Side-chain replacements in a minibinder against a Bacillaceae HTH domain-containing protein

The target, an HTH domain-containing protein from Bacillaceae, or possibly one domain of it: MKKLTAYNADVQKYMQRNRLSTQKKYEIMDTMRKRVDDTNQSFESLFPSQSKRKGVMDHIVYMLSGNGICKISAETLASKADCSVRTVTDTVRALKQTGEILVAGLADGKNKYVFVLKTHPNFTIIMKEVFYLDT

The starting design, a minibinder of 94 residues: RRRRRRRRRRRRRRENGDGSGFADMVDEDASPEEEEDFFYDIIVILSVVFPGLQPNNPSFYSDESMALYREYLLRNGMPPEVVERFIRFLRRRQ

The site centred on a nonpolar patch formed by target Leu4, Leu102, Phe123, Met127 and Leu133, bordered by the basic residues Arg93, Lys96 and Lys118. The binder's second helix covered the patch with Phe38, Val44, Ile45 and Val48, while its Asp37, Asp41 and Ser47 engaged the basic border. A binder loop carrying Phe22, Met25 and Asp27 lay along the target's N-terminus, and the third helix met target Leu133 and Asp134 near the C-terminus.

All structures and effects described here were computed, and none was measured in the laboratory. In each round, replacements were made in the best binder so far, called the reference, and the variant was compared with it.

Round 1 combined E28L and F38W, and predicted binding was weaker. Binder position 28 made no lasting contact with either side chain. Binder Phe38 had rested against target Lys3 and Leu4, whereas tryptophan kept only Lys3. Binder Asp41 also lost target Leu4, and binder Ile45 lost target Met127. The larger indole ring may have disturbed the seating of the helix, although it was not tested alone.

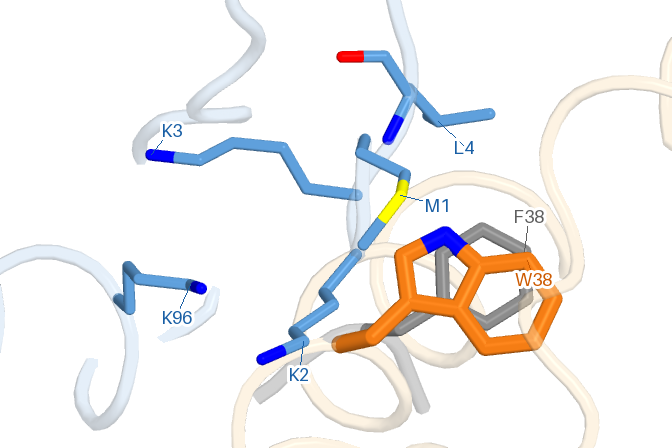
F38W near target Lys3 and Leu4, with the old side chain in gray, the new one in orange and target residues in blue. The close-ups each come from a single predicted structure, whose polar contacts are dashed; a bond that most other predictions lack is treated as absent in the text.

In round 2, R9H and E15P gave a variant that came out behind in the prediction. Both lay in the binder's first helix, where position 9 had no stable partner. Binder Glu15 had grazed target Tyr132, and proline did not. Proline lacks the amide hydrogen that helices use for bonding, so it may have unsettled the backbone. Despite gains elsewhere, binder Asp41 and Ile45 lost target Leu4 and Leu133, respectively.

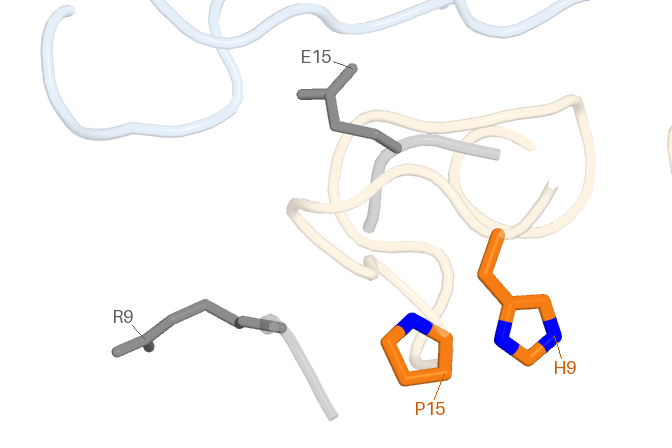
E15P and R9H, with the old binder superimposed on the new pose and no target residue near enough to draw.

Round 3 made the single replacement D41L, which left the design far less likely to bind, by the model. Binder Asp41 had sat against target Leu4 and Leu102, forming a salt bridge with Lys96 and a hydrogen bond to the backbone of Val103. The variant could not be placed reliably on the target. Leucine is similar in shape but can make neither polar bond, which suggests that the carboxylate anchored the helix.

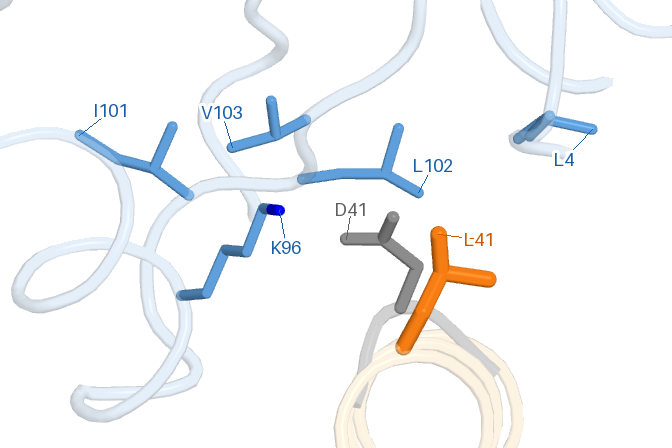
D41L among target Leu4, Lys96, Leu102 and Val103.

Round 4 paired F22I with F38I and was expected to reduce affinity greatly. Both binder phenylalanines had touched target Leu4, with the first also reaching Leu133 and the second Lys3. No dependable complex emerged. Isoleucine is nonpolar too, but it is shorter and branches close to the backbone, so shape probably mattered at one or both positions.

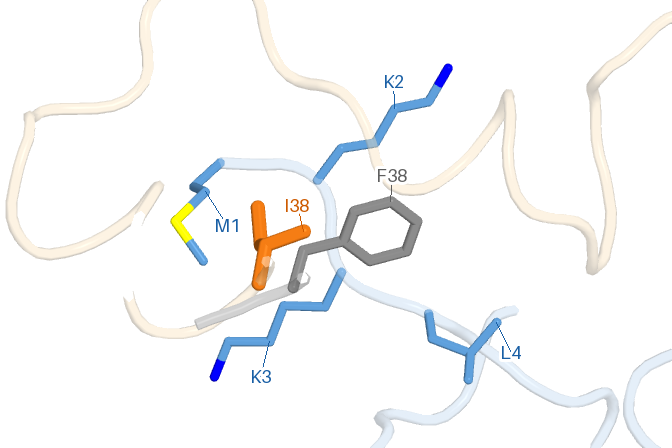
F38I beside target Met1, Lys2, Lys3 and Leu4.

With F22Y and V44Q in round 5, predicted binding was much weaker. The binder adopted a different pose. Its residue 22 left target Leu4 and Leu133 for Met1 and Lys2, and its residue 44 left target Gly99, Lys118 and Phe123 for Leu102 and Val103. Each new side chain formed a hydrogen bond to the target backbone, but these bonds apparently did not make up for the original packing.

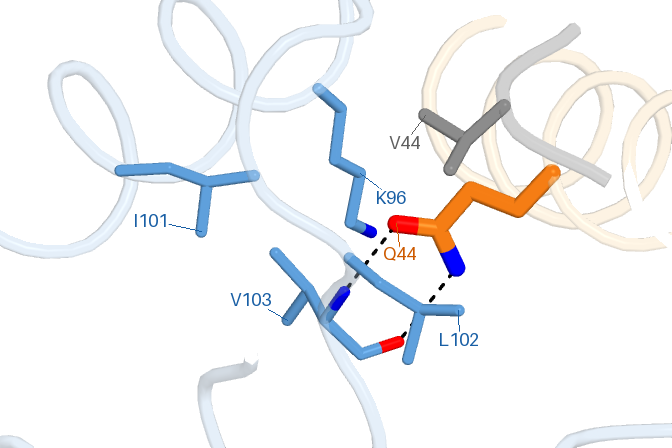
V44Q near target Leu102 and Val103, with the old binder superimposed on the new pose.

Round 6 introduced E15Q and Q54K, and the model rated the variant less likely to bind. Binder Gln15 lay more closely against target Tyr132 than glutamate had. However, binder position 54 lost its faint contact with target Lys118, perhaps through repulsion between the lysines. Elsewhere, binder Met25 gained a backbone hydrogen bond with target Lys3, while binder Tyr40 lost target Lys96.

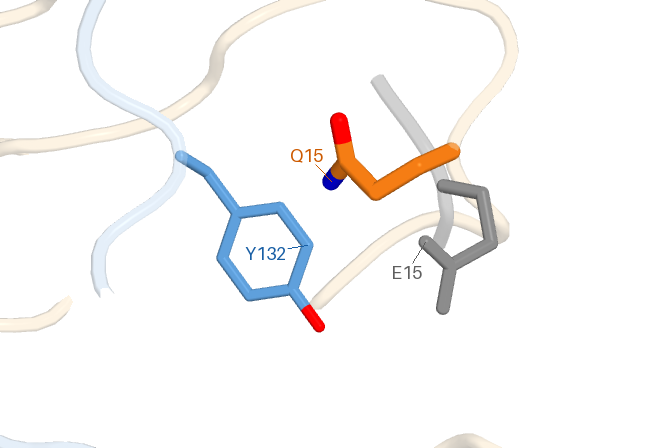
E15Q beside target Tyr132.

D37R, made alone in round 7, came out far behind in the prediction. Binder Asp37, in the second helix, had formed a salt bridge with target Arg93 and a hydrogen bond from its backbone to target Lys96. The variant had no trustworthy placement. A long, positive side chain facing these basic residues presumably turned attraction into repulsion.

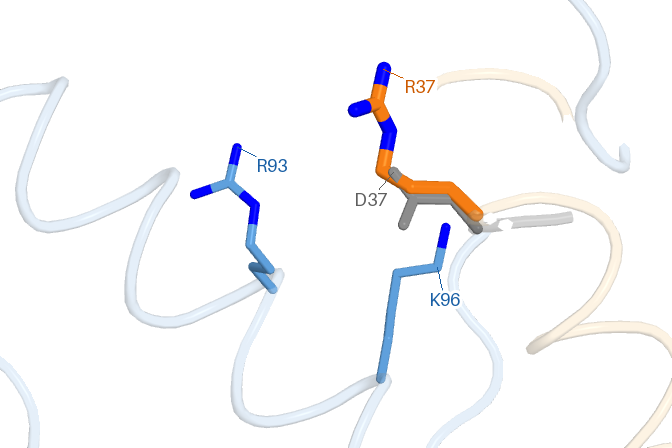
D37R beside target Arg93 and Lys96.

Round 8 tested Y72L, which was expected to enhance affinity and became the reference. Binder Tyr72, in the third helix, had lain against target Asp134 and bonded to its backbone, whereas leucine only brushed Asp134 and Thr135. The gains appeared elsewhere: binder Met25, Asp37 and Val49 now nestled against target Lys3, Arg93 and Thr135, respectively, although binder Ile45 lost target Leu133. The smaller side chain may have let the binder settle in a way that outweighed the lost hydrogen bond.

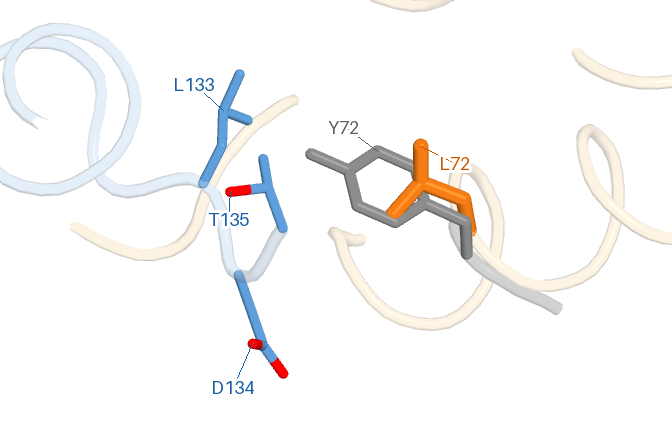
Y72L near target Leu133, Asp134 and Thr135.

Round 9 combined R14E with the reversal L72Y, and predicted binding was weaker. Binder Tyr72 recovered its hydrogen bond to target Asp134, but the recently gained packing against target Lys3 and Arg93 disappeared, in keeping with round 8. In the binder's first helix, position 14 also lost a marginal contact with target Tyr7, which may have contributed. Leucine therefore stayed at position 72.

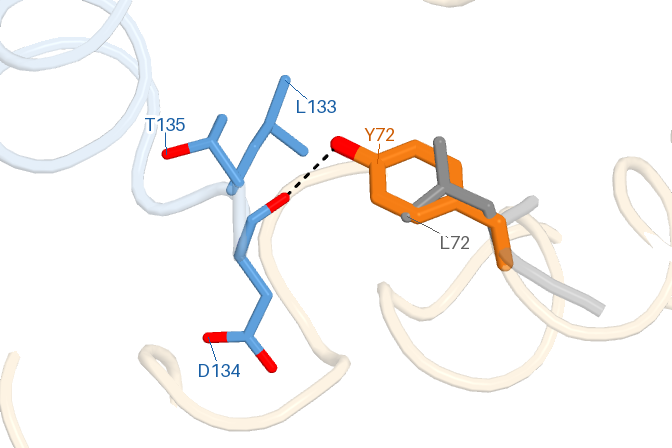
L72Y near target Leu133, Asp134 and Thr135.

In round 10, D27T and D41L made binding far less likely, according to the model. Binder Asp27 had touched target Met1, and binder Asp41 had held its bonds to target Lys96 and Val103. The variant could not be positioned with confidence. Since D41L alone had done the same, the result said little about threonine at position 27.

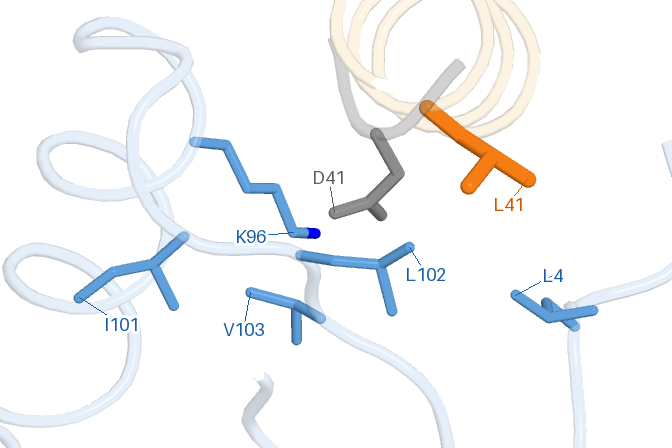
D41L with target Leu4, Lys96, Ile101, Leu102 and Val103.

Round 11 brought E33M and E35R, and the variant came out about level in the prediction, so the reference was kept. Binder Glu33 and Glu35 had formed salt bridges with target Arg93 and Lys2, respectively. Methionine still leaned on target Arg93, while the new arginine found no regular partner. These bridges near the start of the second helix thus seemed dispensable, as exposed ion pairs often are.

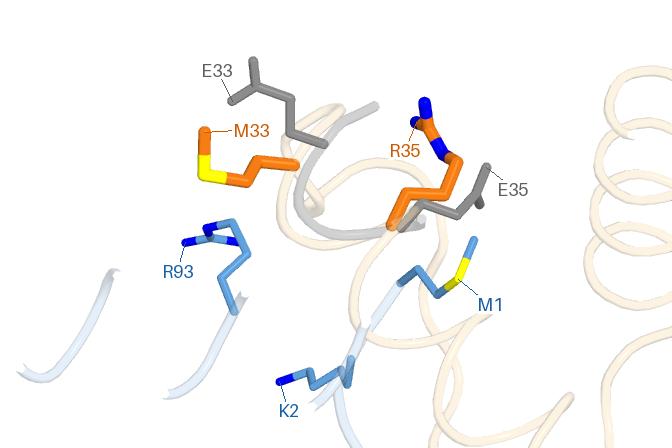
E33M and E35R near target Met1, Lys2 and Arg93.

A large reduction in affinity was expected from E34L and D41Y in round 12. Binder Glu34 had only skimmed target Met1 and Lys2, so position 41 was the likelier reason that no reliable complex formed. Tyrosine can make hydrogen bonds, but it is bulky and offers no negative charge to target Lys96.

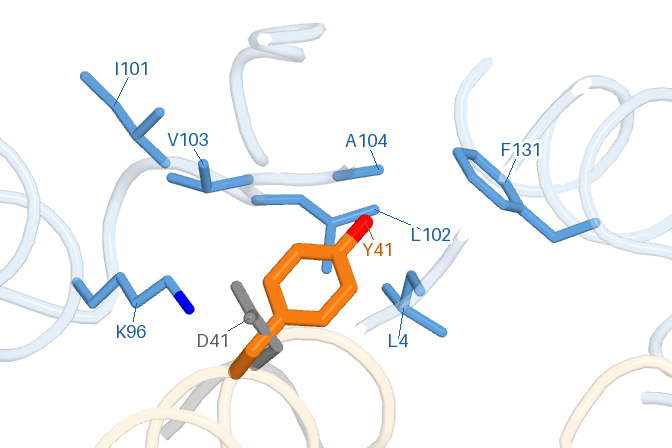
D41Y near target Lys96, Leu102, Val103 and Phe131, with the variant superimposed on the earlier pose.

Round 13 made the replacements M25L and Y40L, which came out ahead in the prediction and were both carried forward. In the binder loop, Leu25 kept methionine's contact with target Leu4 and exchanged Lys3 for Thr5. Binder Leu40 kept tyrosine's contact with target Lys96 but gave up Gln97. Nearby, binder Ile45 regained target Leu133. Better seating on the nonpolar patch was possible, but other contacts were lost, and neither replacement could be credited separately.

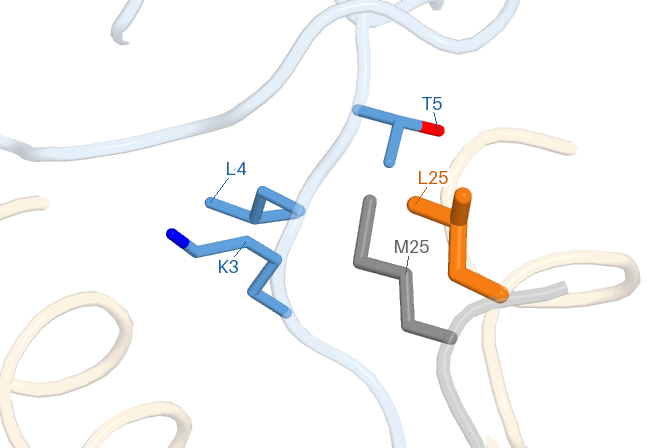
M25L beside target Lys3, Leu4 and Thr5.

With F38L and E81G in round 14, predicted binding was stronger, and this variant became the reference. Binder Leu38 retained target Lys3 and Leu4 and released Met1. The binder loop then engaged target Met1 through Asp24 and a backbone hydrogen bond from Val26, and binder Leu25 reached target Lys3. Leucine may have left room for the loop to close on the target's N-terminus. Binder position 81, in the fourth helix, had no persistent target contact, though an indirect effect could not be excluded.

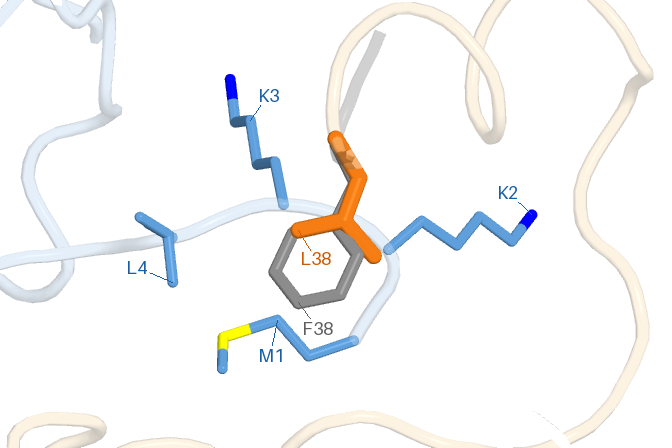
F38L beside target Met1, Lys2, Lys3 and Leu4.

Round 15 paired V44E with S47D and fell far behind in the prediction. Binder Val44 had fitted against target Gly99, Lys118 and Phe123, and binder Ser47 had formed a hydrogen bond with that lysine. Although acidic residues might seem suited to a lysine, no credible pose remained. Burying a charge at position 44 was a plausible cause, consistent with the glutamine of round 5, but neither was tested alone.

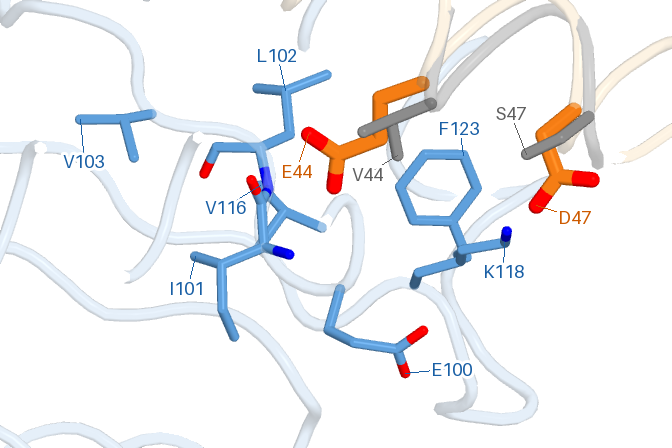
V44E and S47D near target Leu102, Lys118 and Phe123, with the variant superimposed on the earlier pose.

In round 16, E34K and I45V were expected to reduce affinity sharply. Binder Glu34 had by now formed a salt bridge with target Lys2, which the new lysine scarcely reached. Binder Ile45 had pressed against target Leu102, Met127 and Leu133, whereas valine, one carbon smaller, made only glancing contacts there. Charge repulsion and an underfilled nonpolar patch could both have contributed.

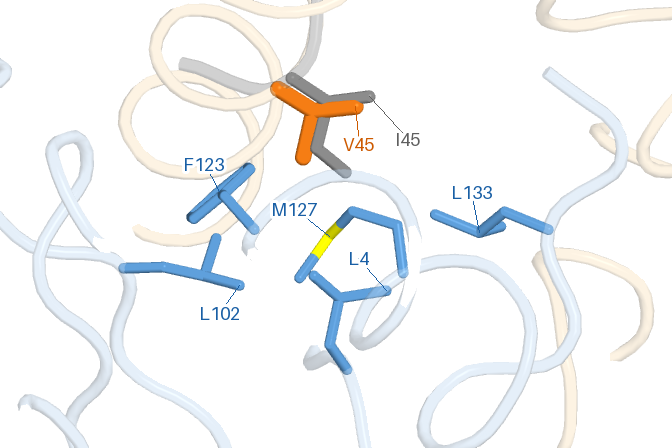
I45V among target Leu102, Phe123, Met127 and Leu133.

Round 17 introduced N16F and N76I, and predicted binding was far weaker. Binder Asn16 had made no consistent contact, but binder Asn76 had lain against target Leu133 and Asp134 and bonded to the latter's backbone. The variant's placement was uncertain. Loss of the amide at position 76 offered the more direct explanation, though the new phenylalanine might also have interfered.

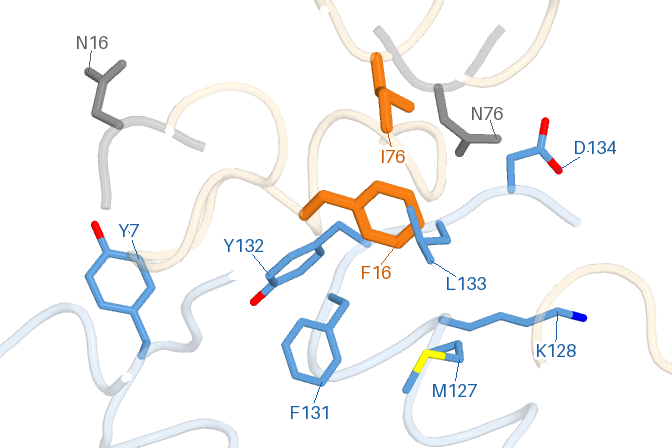
N76I and N16F near target Tyr7, Tyr132, Leu133 and Asp134, with the variant superimposed on the earlier pose.

After D41F in round 18, the design was much less likely to bind, by the model. No convincing pose was found. Like leucine and tyrosine, phenylalanine removed the carboxylate that had linked target Lys96 and the Val103 backbone. The neighbouring target leucines apparently could not compensate, even with an aromatic ring on offer.

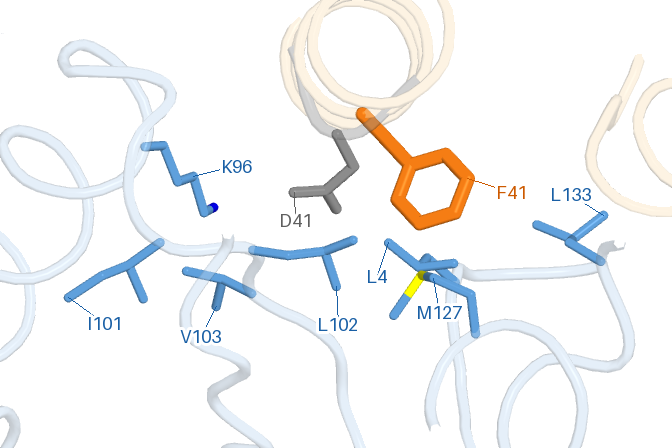
D41F among target Leu4, Lys96, Leu102 and Val103.

Round 19 combined E34W and E36S, which came out behind in the prediction. Binder Trp34 lay against target Lys2 in place of the salt bridge, and binder position 36 lost a slight contact with target Gln97. Binder Arg14 and Ala30 also lost their packing against target Tyr132 and Lys2, respectively. As in round 16, the result was compatible with a preference for an acid at position 34, without establishing it.

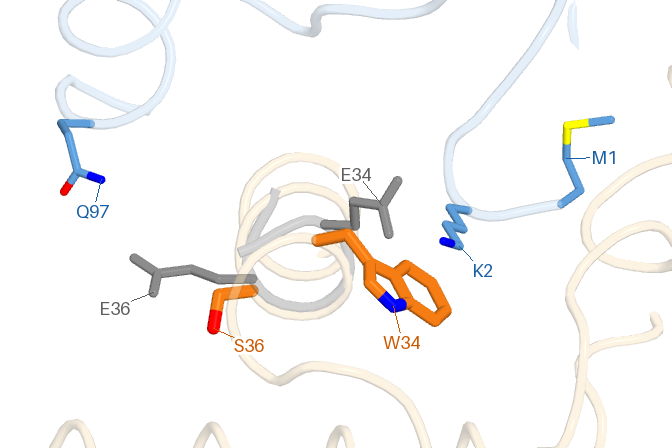
E34W and E36S near target Met1, Lys2 and Gln97.

The best design overall was that of round 14, carrying M25L, F38L, Y40L, Y72L and E81G. It came out far ahead of the starting design in the prediction, and its interface was modelled with confidence.

Its sequence was: RRRRRRRRRRRRRRENGDGSGFADLVDEDASPEEEEDLFLDIIVILSVVFPGLQPNNPSFYSDESMALYRELLLRNGMPPGVVERFIRFLRRRQ

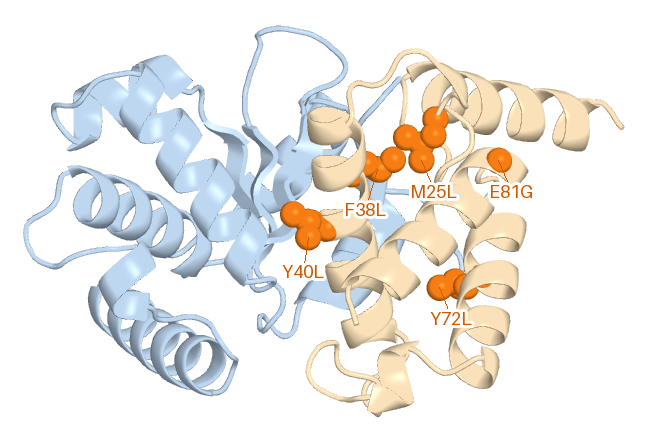
The final complex, with the target in pale blue, the binder in pale orange and the side chains changed from the start as orange spheres.

The predictions favored a binder whose second helix combined acidic anchors with closely fitted nonpolar side chains. The clearest evidence concerned binder Asp41, facing target Lys96 and the Val103 backbone, and binder Asp37, near target Arg93 and Lys96. Paired replacements suggested keeping binder Phe22, Val44 and Ile45 on the nonpolar patch, binder Asn76 at the backbone of target Asp134, and binder Glu34 opposite target Lys2. Around these, leucine was preferred at binder position 72 and was part of favorable combinations at 25, 38 and 40.

The predictions argued against nonpolar or aromatic residues at binder position 41 and a positive charge at 37. Less directly, they disfavored polar residues at 44, a shorter side chain at 45, tryptophan at 38 and loss of the amide at 76.